A phenylalanine sits on a helix of our target, a carbonic anhydrase from Candidatus Gottesmanbacteria. Around it lie leucines, an isoleucine and a proline, bordered by charged side chains. We follow a 74-residue minibinder as it is edited against this site. Every structure and every shift in binding here comes from computation, not experiment.

The target: MGWYDKISLMKKATNQVHSCQAIVVSCMDFRLSDHLTLWMLKNCPGGFDRVAIAGSVKNLPFVLEQVELSKKLHHTKEVYLINHEDCGAYGADGTPERHKKDLAFAKRIISEKFPDMKVKTLYLTLAGEFTEV

The starting binder: NRRERRAGLSPEEQIRLAQREGRNNREFLQLVDSLIAQEEEILRRDPNDAEARAFLAHARQVKKEEQASWAADQ

Predicted structure:
Amino acid sequence: MGWYDKISLMKKATNQVHSCQAIVVSCMDFRLSDHLTLWMLKNCPGGFDRVAIAGSVKNLPFVLEQVELSKKLHHTKEVYLINHEDCGAYGADGTPERHKKDLAFAKRIISEKFPDMKVKTLYLTLAGEFTEV
Amino acid sequence: NRRERRAGLSPEEQIRLAQREGRNNREFLQLVDSLIAQEEEILRRDPNDAEARAFLAHARQVKKEEQASWAADQ
């Protein structure tokens, strides 16, 4: 029986480095919760911080604060910025082109402040399709 | 858009929150200015770079909107 291995794992857990792979920024829209959860479990097996706010990168100063905290507290190395189709915070302005533009800008800002982090930008449809943009 | 005042915060806590928010806004605008300067340099070397021109226009609009949003909150 692996009792010695279990004891070692327990000691490692109590002395663990408090870290995870990524921070994932998305919209609070309830229609997307299952899609986002499954995506994060598949794509971030090393763990993930979650930021779900109205409009996602539309509130970029807040997103920057959260990324900074995630990096400081959890040593995250990857940032996923996800905007979605039919976002209520964008209203009629929420065209695919507008989302791509906002995501590209957010990537530039975050990369400027955190040049050591990998940043990816994704567009999520209501059907659950993730596209890197 | 209505900014919620933090219900239940002491006057001291409200001051600390406002100071942190001001520092974050200043830092964000500095990042935007850094990107503006980078795109201005790209356009100086290649005035016909359509991507740089579009990005610069967008960054300037973001700066304008963020400055206006902060003025309204004061």

That phenylalanine is the target's Phe105, and the binder meets the site with its second and third helices. Each step edits the parent sequence, meaning the best design so far, and is judged against it.

## Step 1: Two leucines

We begin with L31F+L35F, on the binder's second helix. Both leucines touch the target's Ile109 and Glu112; Leu31 also reaches Leu64 and Lys113, and Leu35 reaches Arg108.

Computed binding goes down sharply, and no reliable bound arrangement emerges. Two rings may be too bulky here, though we cannot blame either alone. We keep the parent sequence.

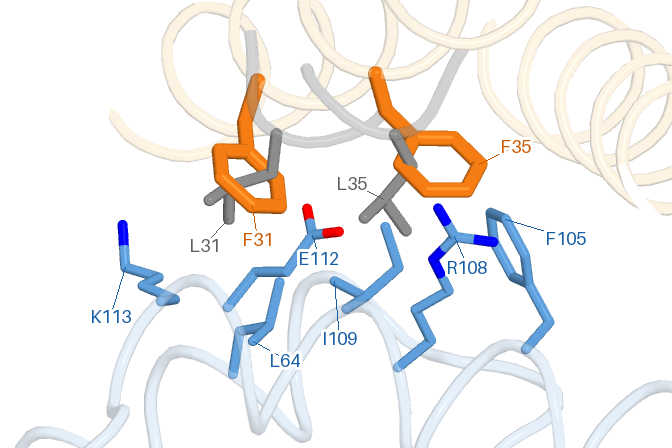
L31F+L35F near the target's Leu64, Arg108, Ile109 and Glu112, with old side chains gray, new ones orange and target residues blue. Here and below, any dashes link polar atoms that lie close in one sampled model; some don't hold up in repeat predictions, and the text doesn't count them.

## Step 2: Serine 34

S34G removes a second-helix side chain that hydrogen-bonds to the target's Glu112.

The modelled interaction gets weaker, so the serine stays. Glycine makes no lasting contact, and its flexibility may also loosen the helix.

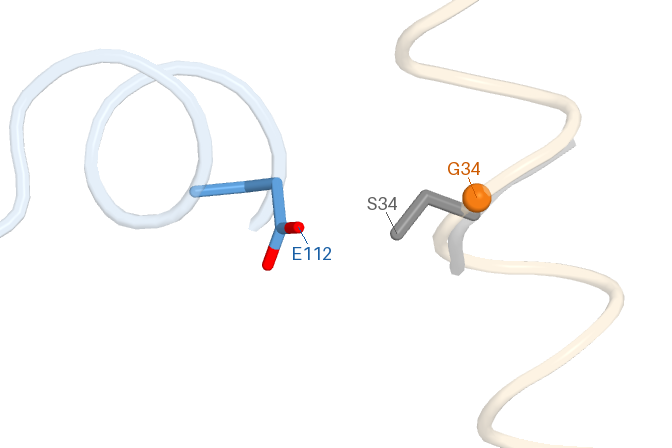
S34G beside the target's Glu112.

## Step 3: Along the third helix

Now take H58R+E66W. The binder's His58 rests against the target's Lys101 and Phe105, while its Glu66 only grazes Pro61.

This variant is expected to be a weaker binder and is dropped. Trp66 settles against Pro61, and Arg58 keeps the histidine's packing and adds a salt bridge to Asp102. However, it also nears the target's Arg98, and that repulsion may outweigh the gains.

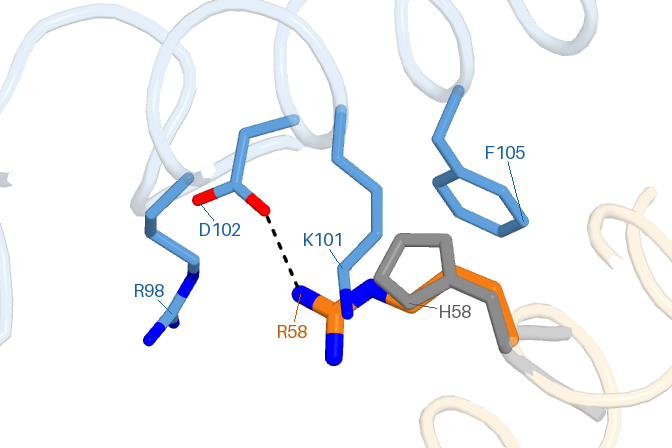
H58R among the target's Arg98, Lys101, Asp102 and Phe105.

## Step 4: The middle of the second helix

Here we have F28W+L31N+V32L. The binder's Phe28 lies on the target's Leu60, Pro61, Leu64 and Ile109, with Leu31 packed alongside; Val32 just brushes Phe105 and Ile109.

The modelled interface deteriorates badly, leaving no trustworthy pose, and we discard all three. A polar asparagine on a greasy patch is one suspect, and crowding by the two larger side chains is another.

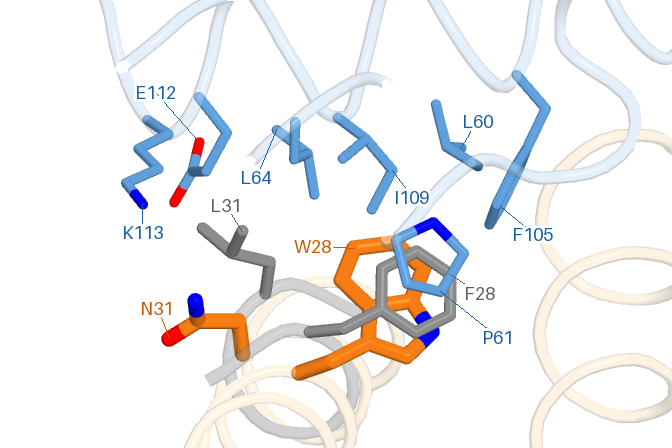
F28W and L31N, overlaid on the earlier design's pose, near the target's Leu60, Pro61, Leu64 and Ile109.

## Step 5: Glycine 22

G22A changes a second-helix residue that has no stable contact with the target.

Computed binding goes up, and Ala22 joins the parent sequence. The contacts don't explain it: alanine makes none either, and Leu31 even loses touch with the target's Leu64. Perhaps alanine, a better helix former than glycine, steadies the binder.

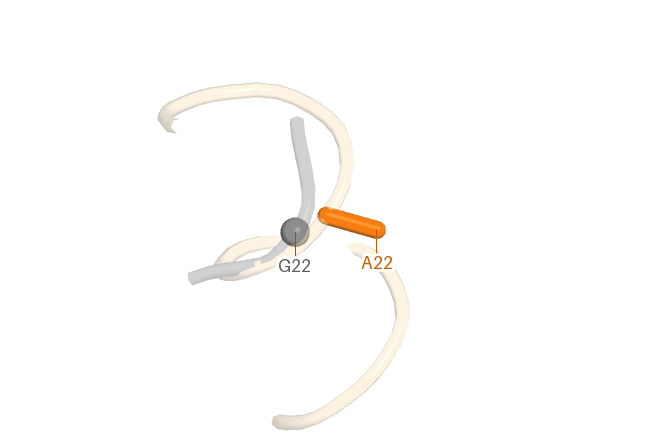
G22A, with no target residue near enough to be drawn.

## Step 6: A charge at 34

S34E replaces the binder's serine, still hydrogen-bonded to the target's Glu112, with an acid.

We get a much weaker modelled interaction and keep the serine. Glu34 sits close to Glu112, so a hydrogen bond has probably given way to repulsion. A new bond from the binder's Asn24 to the target's Glu65 does not make up for it.

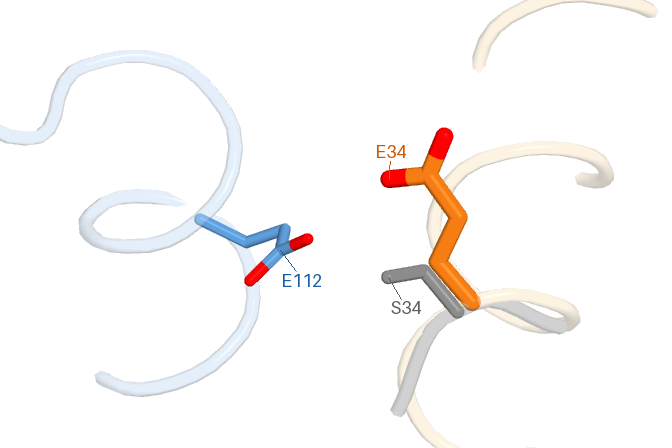
S34E next to the target's Glu112.

## Step 7: Positions 55 and 66

Consider F55W+E66L, both on the third helix. Phe55 lies against the target's Phe105 and Arg108, and Glu66 hardly reaches Pro61.

The modelled interface improves, and both edits carry forward. Trp55 keeps the same partners, while Leu66 packs against Pro61, whose nonpolar ring plausibly prefers a hydrocarbon neighbour.

Other contacts shift too. The binder's Asn24 hydrogen-bonds to the Pro61 backbone and His58 to Asp102, while the Ser34 hydrogen bond and the salt bridge from Glu27 to the target's Lys113 disappear.

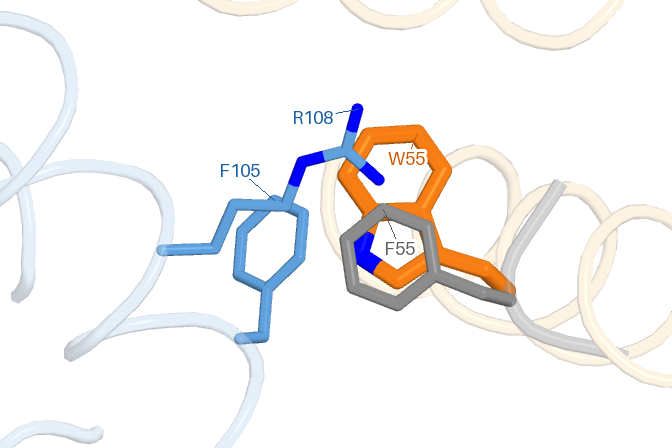
F55W against the target's Phe105 and Arg108.

## Step 8: The ring at 55

W55F undoes one of those edits, where the binder's tryptophan covers the target's Phe105 and Arg108.

Down goes computed binding, so Trp55 remains. Phenylalanine touches the same two residues; the larger ring may simply cover them better in this version of the binder.

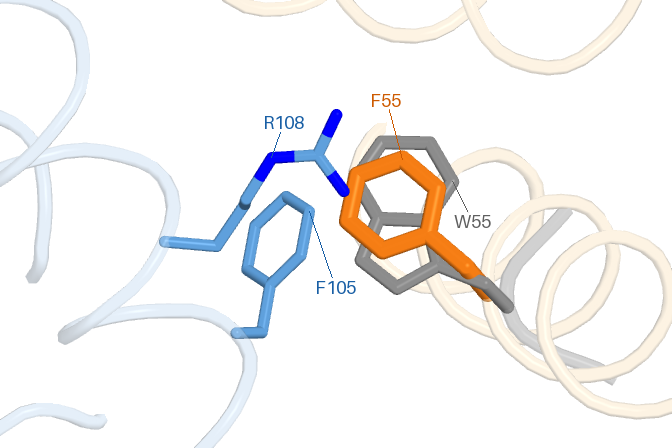
W55F with the target's Phe105 and Arg108.

## Step 9: The side chain at 66

L66E undoes the other, removing the binder's leucine from the target's Pro61.

The result is expected to be a far weaker binder, and we retain Leu66. Glutamate scarcely meets the proline, and Asn24 loses its backbone hydrogen bond there. This single edit suggests that nonpolar packing at 66 matters a good deal.

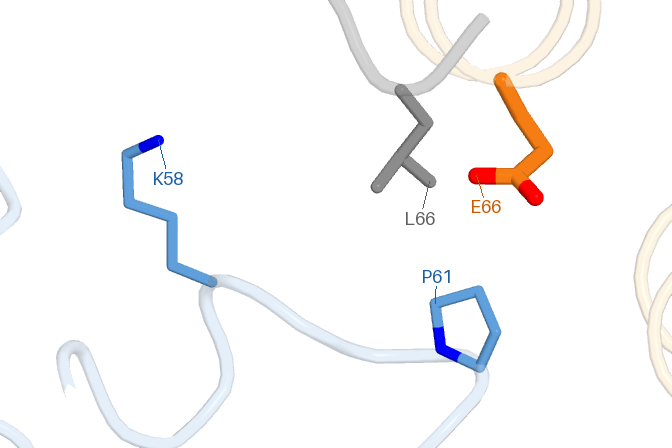
L66E near the target's Lys58 and Pro61.

## Step 10: A hydroxyl at 28

F28Y adds a hydroxyl to the binder ring that now contacts the target's Leu60, Pro61 and Leu64.

The modelled interaction gets weaker, and Phe28 stays. Tyrosine actually touches more, adding Phe105 and Ile109, but burying its hydroxyl among nonpolar groups is probably costly. The hydrogen bonds from Asn24 to Pro61 and from His58 to Asp102 also vanish.

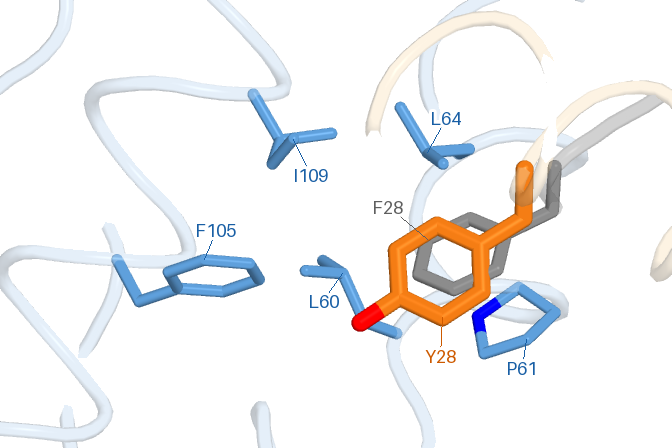
F28Y among the target's Leu60, Pro61, Leu64, Phe105 and Ile109.

## Step 11: Across both helices

Next comes F28L+E65F+L66M. The binder's Phe28 and Leu66 both contact the target's Pro61, and the binder's Glu65 forms a salt bridge with the target's Arg98.

Computed binding drops steeply, with no dependable pose, so nothing is kept. A ring, a charge pair and a useful leucine all go at once, and we cannot separate their effects.

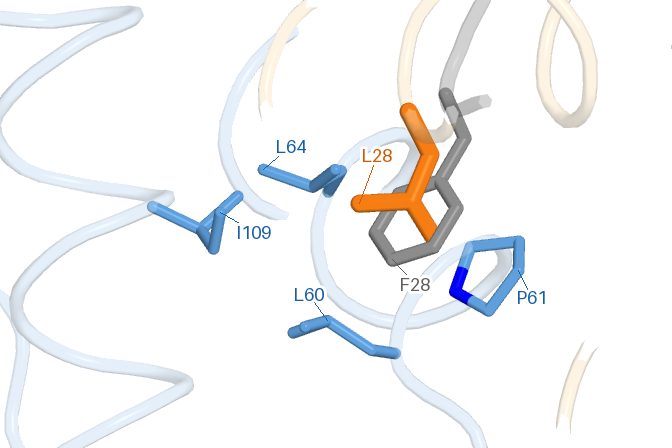
F28L near the target's Leu60, Pro61, Leu64 and Ile109.

## Step 12: Glutamate 39

E39L changes a second-helix glutamate that leans on the target's Arg108 and forms a salt bridge with it.

The modelled interface deteriorates severely, and the binder can no longer be placed with confidence. Leucine cannot answer the arginine's charge, which is the likely reason. Glu39 is retained.

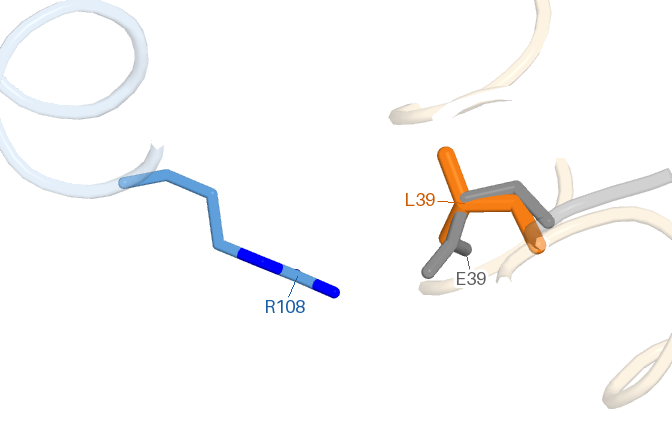
E39L beside the target's Arg108.

## Step 13: Positions 34 and 55

We turn to S34R+W55F. The binder's Ser34 by now has no steady partner, and Trp55 lies on the target's Phe105 and Arg108.

This pair is expected to make a weaker binder, and the parent sequence stands. Arg34 forms a salt bridge with the target's Glu112, and Phe55 keeps the tryptophan's partners. Since W55F was unfavourable alone, the new bridge may simply fail to repay that cost.

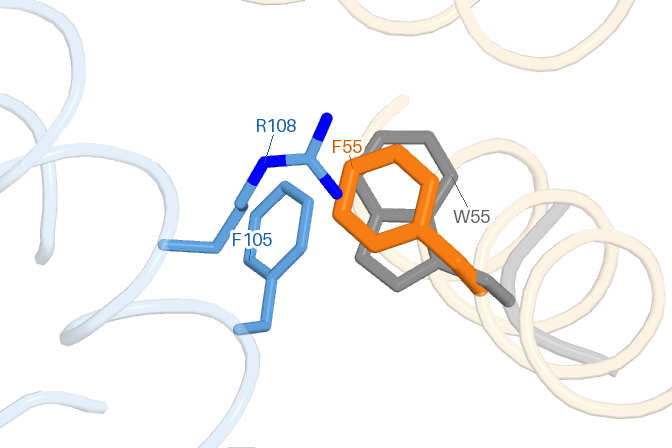
W55F facing the target's Phe105 and Arg108.

## Step 14: Positions 32, 34 and 55

V32A+S34R+W55F repeats that pair and also trims the binder's Val32, which now presses on the target's Phe105.

The modelled interaction gets stronger, and all three edits enter the parent sequence. Ala32 only skims Phe105 and Ile109, Arg34 bridges to Glu112, and Phe55 keeps its contacts.

Only V32A separates this from the previous step, so it makes the difference in this combination. A smaller side chain may let the helix seat better around Phe105.

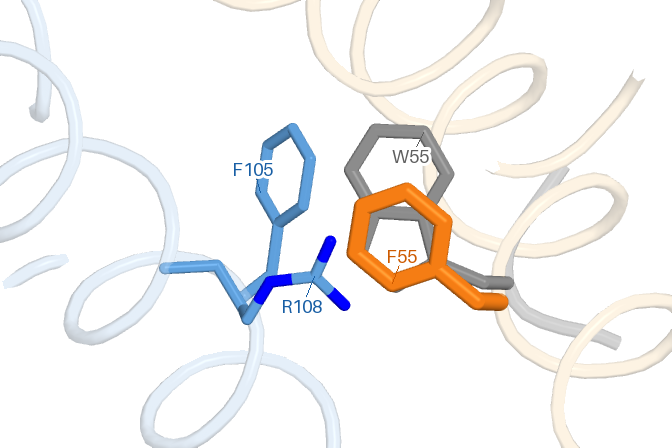
W55F in the triple variant, with the target's Phe105 and Arg108.

## Step 15: Leucine 31

L31K puts a charge where the binder's leucine nestles among the target's Leu64, Ile109, Glu112 and Lys113.

Computed binding goes down a long way, and no credible pose remains. Although Glu112 is near, lysine would probably bury its charge against nonpolar residues and approach Lys113. We keep Leu31.

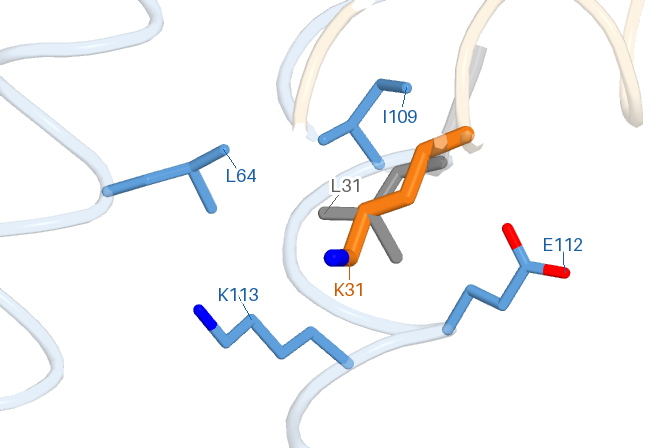
L31K among the target's Leu64, Ile109, Glu112 and Lys113.

## Step 16: Positions 39, 59 and 61

In E39I+A59I+Q61K, the binder's Glu39 starts out paired with the target's Arg108, Ala59 touches Phe105, and Gln61 lightly meets Arg98.

The modelled interaction gets far weaker, without a convincing pose, and the variant is rejected. Losing the Glu39 bridge could suffice, as step 12 suggests, though bulk at 59 or a lysine near Arg98 may contribute.

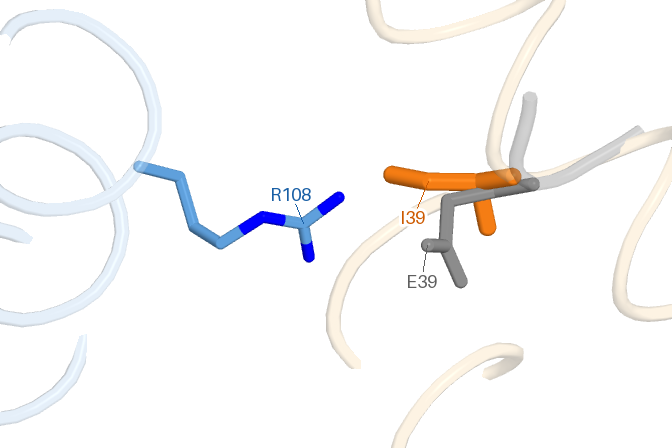
E39I, overlaid on the earlier design's pose, beside the target's Arg108.

## The resulting design

The best design comes from step 14 and carries G22A+V32A+S34R+E66L. It is expected to be a much stronger binder than the start, with a confidently modelled interface.

Its sequence: NRRERRAGLSPEEQIRLAQREARNNREFLQLADRLIAQEEEILRRDPNDAEARAFLAHARQVKKELQASWAADQ

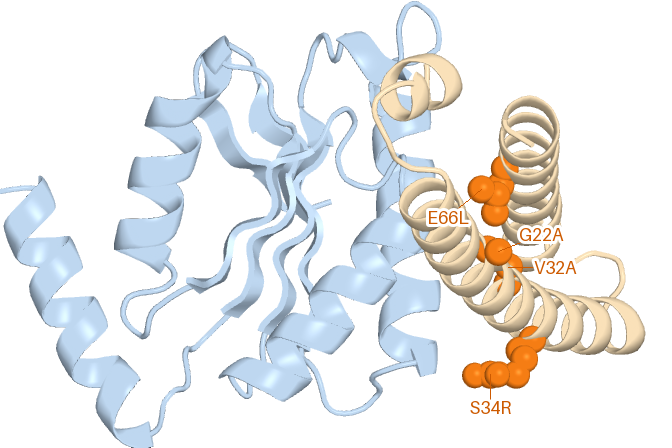
The whole final complex, with the target pale blue, the binder pale orange and side chains that differ from the start as orange spheres.

## What this target wants

The predictions favor a closely fitted nonpolar core. The binder's Phe28, Leu31 and Leu35 cover the patch around the target's Leu64 and Ile109, and Leu66 covers Pro61. Around the target's Phe105 sit an aromatic ring at binder position 55, His58, Ala59 and Val62. Alanine is favored at 32, at least alongside Arg34 and Phe55, and over glycine at 22, away from the interface.

At the rim, they favor complementary charges, with the clearest evidence for the binder's Glu39 opposite Arg108. The binder's Arg34, Arg20 and Glu65 also pair with the target's Glu112, Glu65 and Arg98, respectively, though their separate contributions are untested.

They disfavor a hydroxyl at binder position 28, a charge at 31, rings at both 31 and 35, an acid at 34 or 66, and a nonpolar residue at 39. Extra contacts alone do not ensure better predicted binding; each side chain's size and polarity must suit the surface it meets.